# A minibinder against a TIGR02453 family protein from Algicella marina

An arginine sits among aromatic rings on the TIGR02453 family protein of Algicella marina, offering a positive charge beside a largely nonpolar patch. This protein is the target of an 87-residue helical minibinder.

Target sequence: MPPVISAGDQHVTGDAFKGFSPEALEFLQSLHANNTREWFATNRKIYESEIKHPAAAFAATLAEEVENLTGHGHNPKVFRVHRDVRFSTDKTPYNAHVRIALVPQGLGPALPMWFFGLGTAKISLGTGIFTFEKESLEEWRWQVVERGEEIKAMLDAQMESGARIEPPALKRIPRNLPADHPQASLFLHKGLSVWRDYGNPEIATDPGIVEICRRDFARLLPVWQFCRTLKA

Starting binder sequence: EEEYYSEAMEIYIEYMQDYFDGKGIKLSENIVKKIYYFIIDNDGLSSKEFDKLIKFFKKNKGVDDDDFEKMFDKLLEELKEERKRER

The two are predicted to dock like this:
């Protein structure tokens, strides 16, 4: 095992992620303001050193954190910076954000994930399922019928502690579902995700950012656990 | 409402574009958005239907963007018609 390279007498390894640099945040602001291929090419080395490499290290650390929290392994995924803007009204070629997904290993088609996002205006943490696959949607609807009050209680507890729930996908309850059910508004959802936001992106530079994420993911755990039940 | 569209759909679009890019398939945001709305409007996408999408994307690499989009719209309509026949 190689010796620790710390300047100190401590056996500190370089393993723990200690936050994005202030230059990372400056890069995202500048990319947002100068979102062109020429600007990005000129600043590519800053992107690699301050965004790409740190984001990969952070994602790996977060995957370990959610594994400890859930007892299940997760694969980290750092989303690409390039956009495909064909047919888009917004022609900016790059994403001025860092997005990370933590994808459960070996779980079936209902794959509740964890998310971290760092943008120019905020950071967000979340968990859930973007869209239910057919079998998970059937299970969601059955559980709303049978356990809607328990589901509502879980979601209300999240909102009371400051989280937000993604708005429903549907405007009308499907004809074949009981519109008079006490929790019938839950039938309007075809996915379920719950999010905790911080309106100051500088939190991503906090040396304790991993601890902040651990705490917030722990608060979100009931949602993740519920989403796992949406497969047989 | 605006936050609903921008966050969930943006993340889905970005995730799916990244997934297919890793397979050598470049999908526009518009094509991924069509998949998203198909899933919403039609109670999901079966694994068989997903396989048909993959086959379509592989077969039609290099097709002009406008022609590709028209062909994809036709595929989605065929999937809807197949579901009607299955009742």

The arginine is target R99, and its aromatic neighbours are F79, F130 and W195. The binder's first helix lies across them, pairing E10 and E14 with the charge. Other parts of the binder reach the target loop from R80 to S88 and a region around target T131, R141 and K190.

All structures here are computed, and the effect of each substitution is inferred from prediction rather than measured. Each mutant is made from, and compared with, the best design so far, called the template.

## 1. Y36F

Binder Y36, in helix 2, rests against target T131, and Y36F removes its hydroxyl. Predicted binding moves neither up nor down relative to the template. Phenylalanine keeps the contact, which suggests that the ring suffices here. The starting design remains the template.

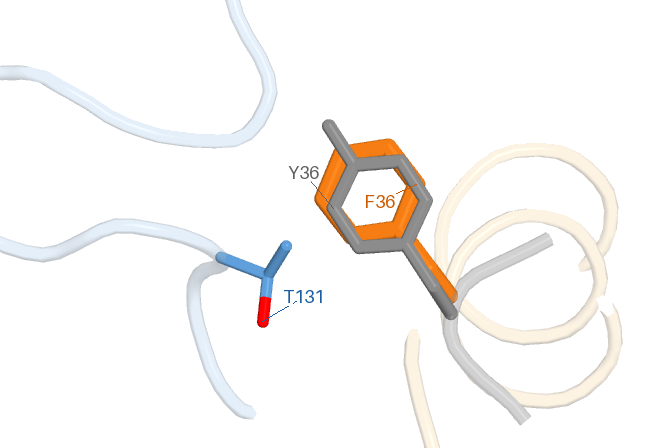
Y36F beside target T131, with the old side chain in gray, the new one in orange and the target in blue. These views use one predicted model apiece and draw its polar contacts as dashes; only those that persist from model to model count as bonds in the text.

## 2. Y15R+D21Q+E29A

In helix 1, binder Y15 lies against target K77, F79 and M113, and D21 forms a salt bridge with target R80. In helix 2, E29 pairs with target R83 and hydrogen-bonds to S88. All three change together, and the predicted outcome for binding is a decline.

The mutant cannot be placed reliably on the target, so its contacts are unknown. Losing acidic partners for the arginines could be costly, as could putting a positive charge near target K77, but these effects cannot be separated. The template stands.

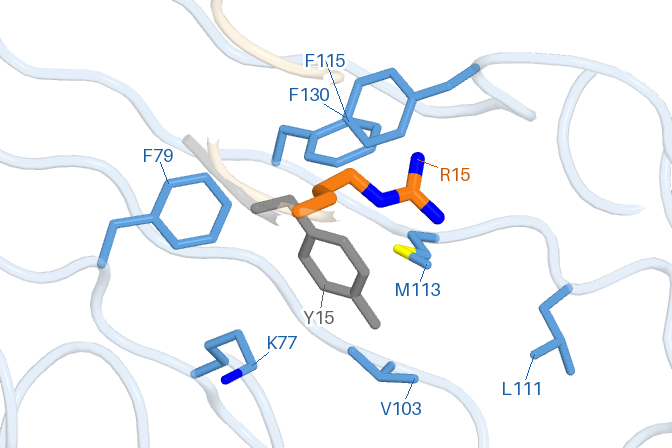
Y15R, with the mutant laid onto the earlier design's pose, among target K77, F79, V103, M113 and their neighbours.

## 3. I11W

Binder I11 points from helix 1 toward target F79, R99, F130 and W195. Introduced into this binder, I11W is a large improvement for predicted binding.

Tryptophan keeps those partners and also reaches target F115, F116 and G117, while binder Y15 gains contact with F130. The likely explanation is that the broad indole fills space that isoleucine leaves empty, among aromatic rings and an arginine that both suit a flat, electron-rich surface. This mutant becomes the template.

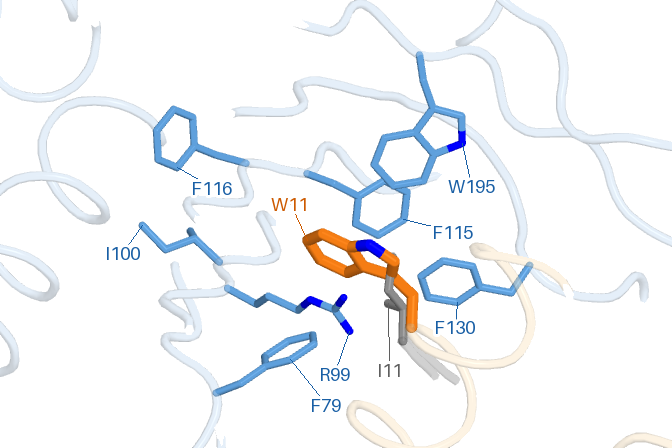
I11W among target F79, R99, I100, F115, F116, F130 and W195.

## 4. A8L+Q17F+L27G

In helix 1, binder A8 sits against target E166, and Q17 grazes target R80 and D84. Binder L27, in the following loop, brushes target D84 and R86. If these substitutions go ahead, the template is expected to remain by far the better binder, so they are dropped.

L8 adds contact with target F130, F17 settles against R80 and D84, and binder S28 shifts from target R86 to F87. Added contact thus need not help. Larger nonpolar groups may crowd charged neighbours, or glycine may loosen the loop, but the contacts single out no cause.

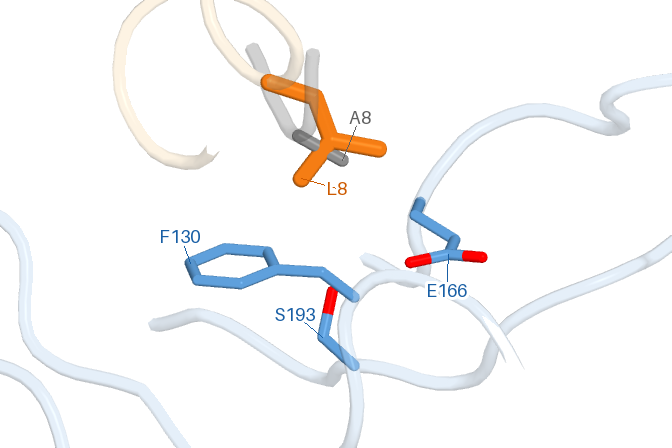
A8L beside target F130, E166 and S193.

## 5. E2Q

Binder E2, near the amino terminus, has no lasting contact with the target. Versus the template, the E2Q mutant is predicted to be an equally good binder. Glutamine finds no partner either, so this charge probably matters little to recognition. The template keeps E2.

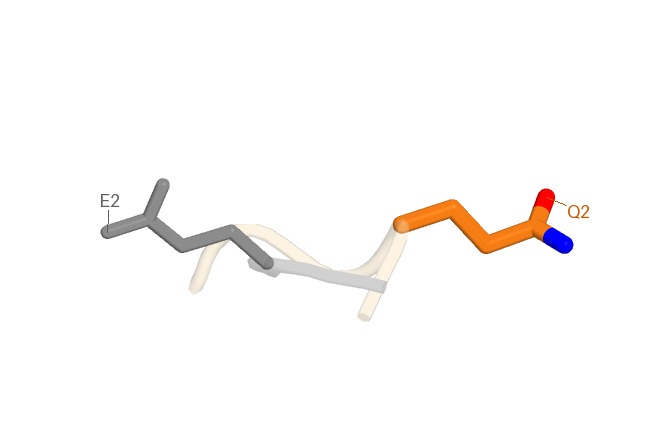
E2Q, with the old binder laid onto the new pose and no target residue close enough to be drawn.

## 6. W11E

W11E puts a carboxylate where the binder's indole meets target R99, G117 and the surrounding aromatics. The mutant binds the target far worse, according to the prediction, and has no dependable bound arrangement. Although glutamate might in principle pair with R99, it probably cannot repay the lost packing and the cost of shedding water in a nonpolar pocket. W11 stays.

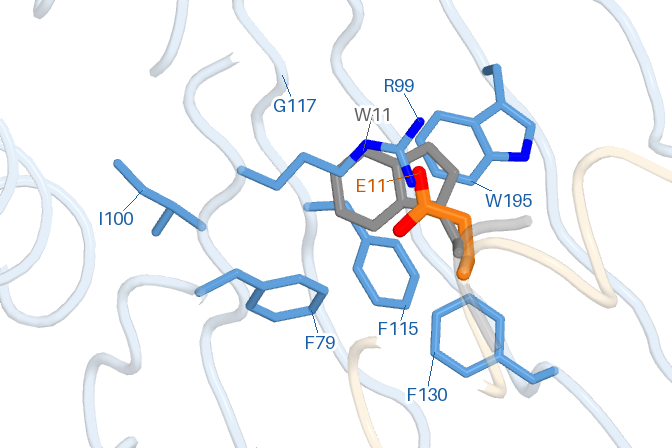
W11E among target F79, R99, I100, F115, G117, F130 and W195.

## 7. W11A

W11A cuts the same binder side chain, in the same aromatic pocket, back to a methyl group. Per the model, binding moves sharply downward from the template.

Again the binder's placement is uncertain. Because alanine adds no charge, losing the indole appears sufficient to do the damage. Alanine, isoleucine and tryptophan together suggest a pocket that rewards nonpolar bulk. The template is unchanged.

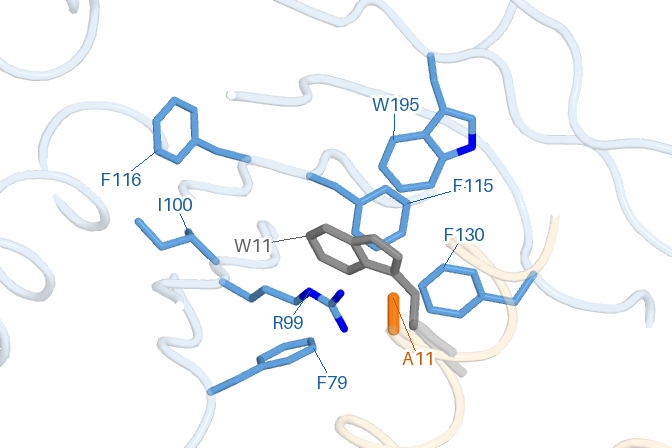
W11A among target F79, R99, I100, F115, F116, F130 and W195.

## 8. Y4K

Binder Y4, just before helix 1, only skims target P167 in the template. It is changed to lysine, and the computed outcome for binding is no change. K4 makes no persistent target contact, implying that the ring contributes little at this edge. The substitution is not kept.

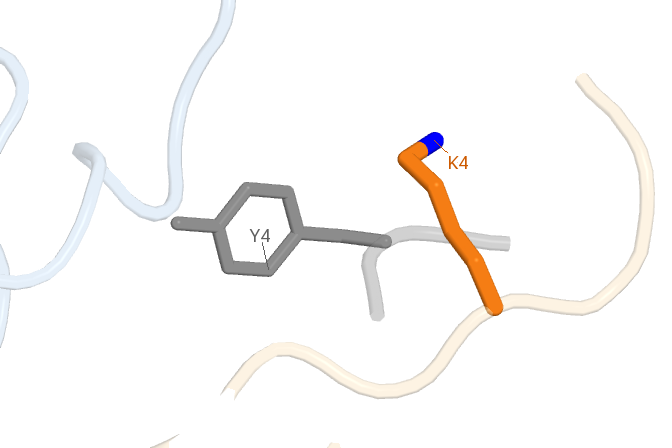
Y4K, with the old binder laid onto the new pose and no target residue near enough to be drawn.

## 9. L27G+L45A+S46Q

These substitutions all fall in binder loops. L27 lightly touches target D84 and R86, L45 shares a backbone hydrogen bond with target K134, and S46 grazes K134 and E135. Introduced together, they are a neutral change for modelled binding and are not carried forward.

A45 preserves the hydrogen bond, which needs no particular side chain. Q46 leans on target K134, and G27 stays at the margin. Tolerance of L27G here shifts suspicion for mutant 4 toward A8L, Q17F or their combination, although neither is tested alone.

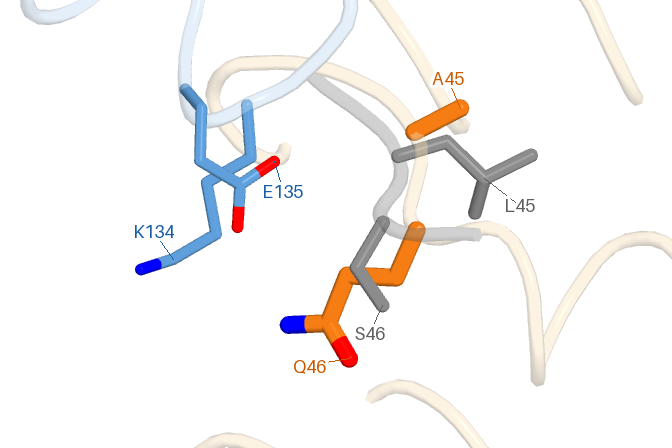
L45A+S46Q beside target K134 and E135.

## 10. E7Q

Binder E7, in helix 1, forms salt bridges with target K122 and R164. If E7Q goes ahead, the template is predicted to be matched as a binder.

Q7 hydrogen-bonds to target R164, makes a backbone hydrogen bond with E166 and touches W195. Binder S6 and A8 also gain hydrogen bonds to E166. These neutral interactions may offset the lost ion pairs. The template retains E7.

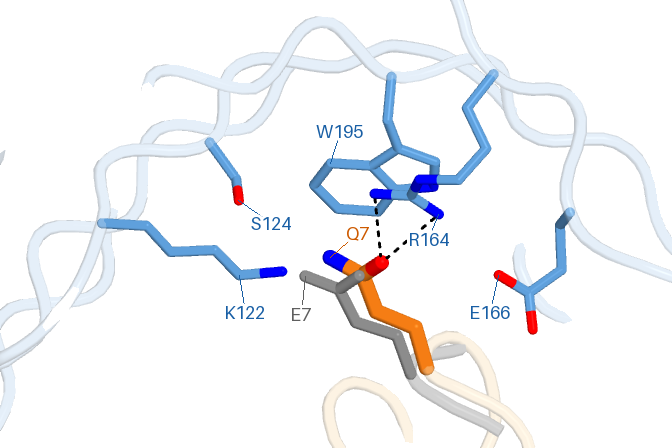
E7Q among target K122, S124, R164, E166 and W195.

## 11. D66E

Binder D66, in helix 4, makes glancing contact with target F87. The D66E mutant is expected to bind about equally well. The longer acid still only brushes the ring, so its extra reach seems to find nothing useful. D66 stays.

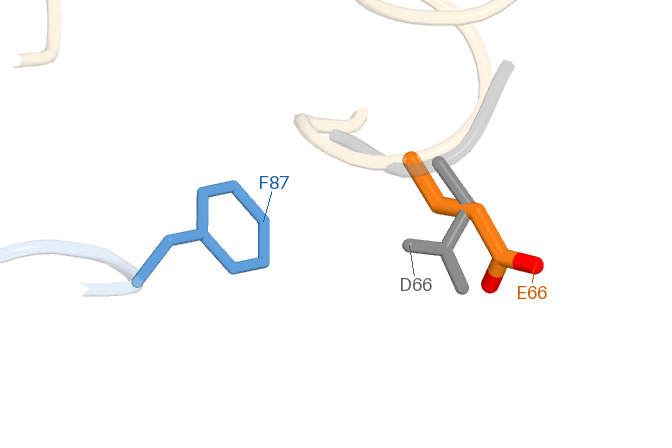
D66E beside target F87.

## 12. Q17G

Q17G removes the helix 1 side chain that grazes target R80 and D84. The mutant binds the target better, by prediction, and becomes the template, carrying W11 with it.

G17 itself scarcely meets R80, but binder D18 and D21 now pack against that arginine, and E29 against target R83. Binder Y15 loses contact with target F130, and E29 its hydrogen bond to S88. Glycine usually destabilizes a helix, so the gain may come from letting the target loop settle closer. That would also fit the decline of the mutant containing the bulkier F17.

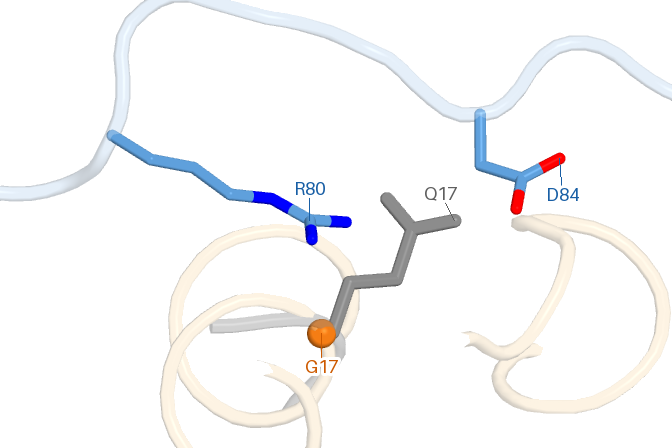
Q17G beside target R80 and D84.

## 13. D18T

Binder D18, in helix 1, lies against target K77 and R80, with a salt bridge to the lysine and a hydrogen bond to the arginine's backbone. After D18T, modelled binding neither rises nor falls relative to the template.

Threonine keeps the hydrogen bond and trades the salt bridge for contact with target F79, apparently an even exchange. The template is unchanged.

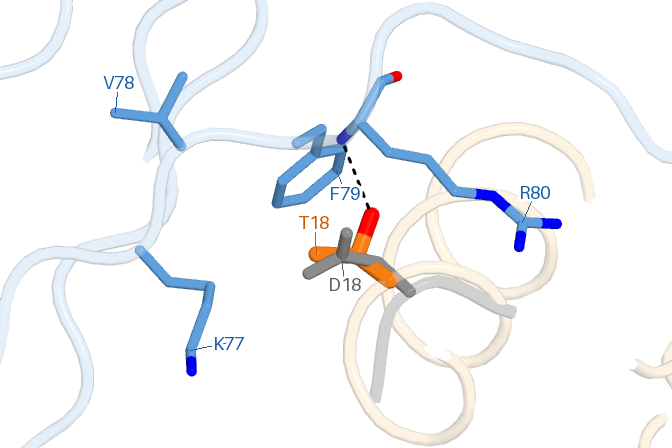
D18T beside target K77, V78, F79 and R80.

## 14. L27I

In the current template, binder loop residue L27 sits at the fringe of target R80, D84 and R86. It is changed to isoleucine, and the predicted outcome is no change in binding. I27 still only skims D84 and R86, which may explain why its branching matters little, although binder N30 gains contact with target F87. The substitution is set aside.

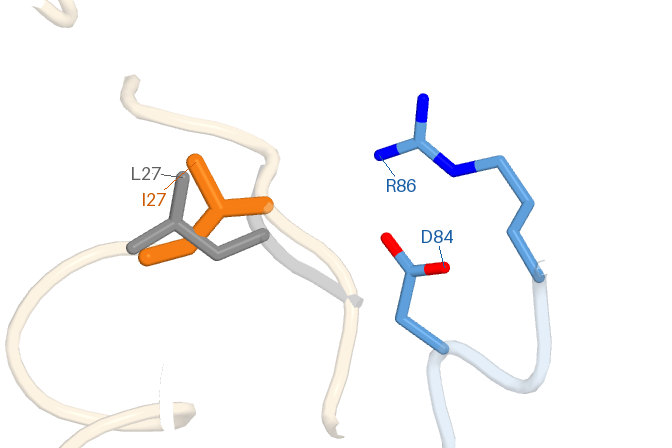
L27I beside target D84 and R86.

## 15. D18T+L27V+I39M

This mutant revisits binder D18, which engages target K77 and R80, and the peripheral L27. It also alters I39, which rests on target T131 from helix 2. Introduced into the template, the combination is an improvement for predicted binding, and all three substitutions are carried forward.

M39 reaches target E133 as well as T131, T18 again meets F79, and V27 remains marginal. Among other shifts, binder Y12 gains contact with T131, while binder E14 and K26 lose hydrogen bonds to target N95 and R86, respectively. Since D18T alone is neutral, methionine's longer reach is a plausible contributor, but L27V or a joint effect could also be responsible.

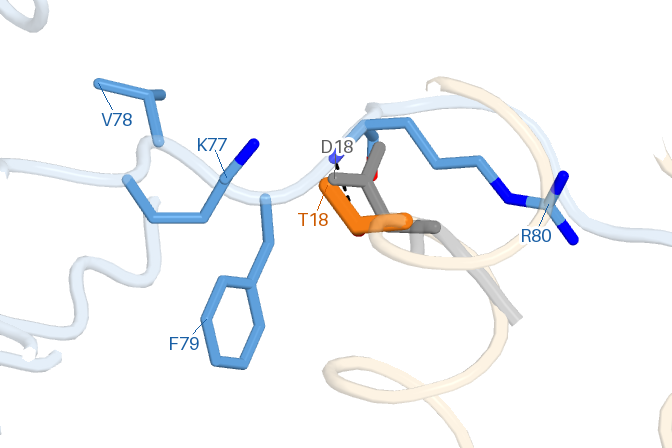
D18T in the combined mutant, beside target K77, V78, F79 and R80.

## 16. E29F

Binder E29, in helix 2, lies along target R83, forms a salt bridge with it and shares a backbone hydrogen bond with D84. If E29F goes ahead, the template is predicted to be the better binder, so E29 stays.

F29 rests on target D84 but makes none of the glutamate's bonds. Binder S28 also loses contact with target R86, and M39 with E133. A ring is probably a poor substitute for an acid beside this arginine, a reading consistent with mutant 2, which includes E29A.

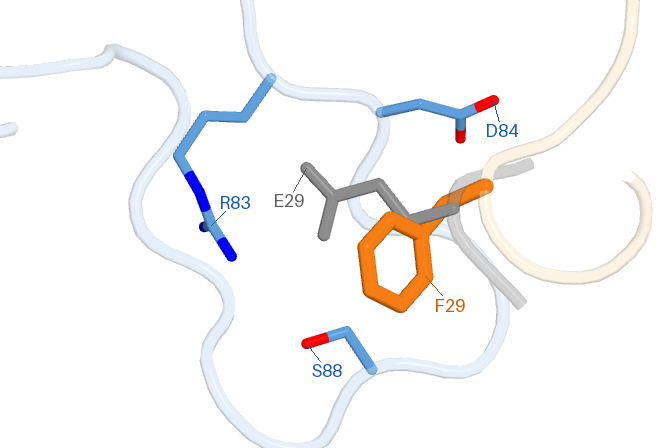
E29F beside target R83, D84 and S88.

## What the target asks of a binder

The best design is mutant 15, which carries I11W+Q17G+D18T+L27V+I39M and is predicted to bind far better than the start.

Final binder sequence: EEEYYSEAMEWYIEYMGTYFDGKGIKVSENIVKKIYYFMIDNDGLSSKEFDKLIKFFKKNKGVDDDDFEKMFDKLLEELKEERKRER

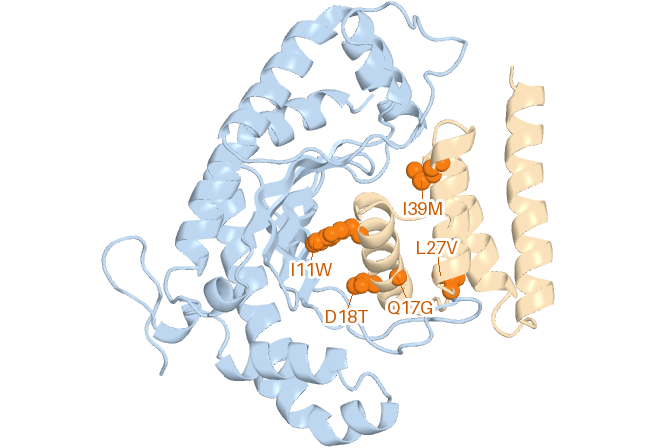
The whole final complex, with the target in pale blue, the binder in pale orange and side chains that differ from the start as orange spheres.

Above all, the predictions favor a large aromatic at binder position 11, where tryptophan fits among target F79, R99, F115, G117, F130 and W195. Around it, binder Y12 and Y15 extend the packing and E14 pairs with R99, though none of these is varied alone. Glycine is favored at position 17, next to target R80, and T18, V27 and M39 are favored as a set.

The modelled rim pairs binder acids with target bases: E7 with R164, D21 with R80, E29 with R83, D43 with R141 and K190, and D65 with R86. The case for keeping the acid is clearest at position 29, whereas position 7 accepts glutamine. Binder positions 2, 4, 36 and 66 tolerate the single substitutions tried.

The predictions disfavor a small or acidic residue at position 11 and phenylalanine at 29. On the less direct evidence of combined substitutions, they also caution against arginine at 15 and added nonpolar bulk at 8 and 17.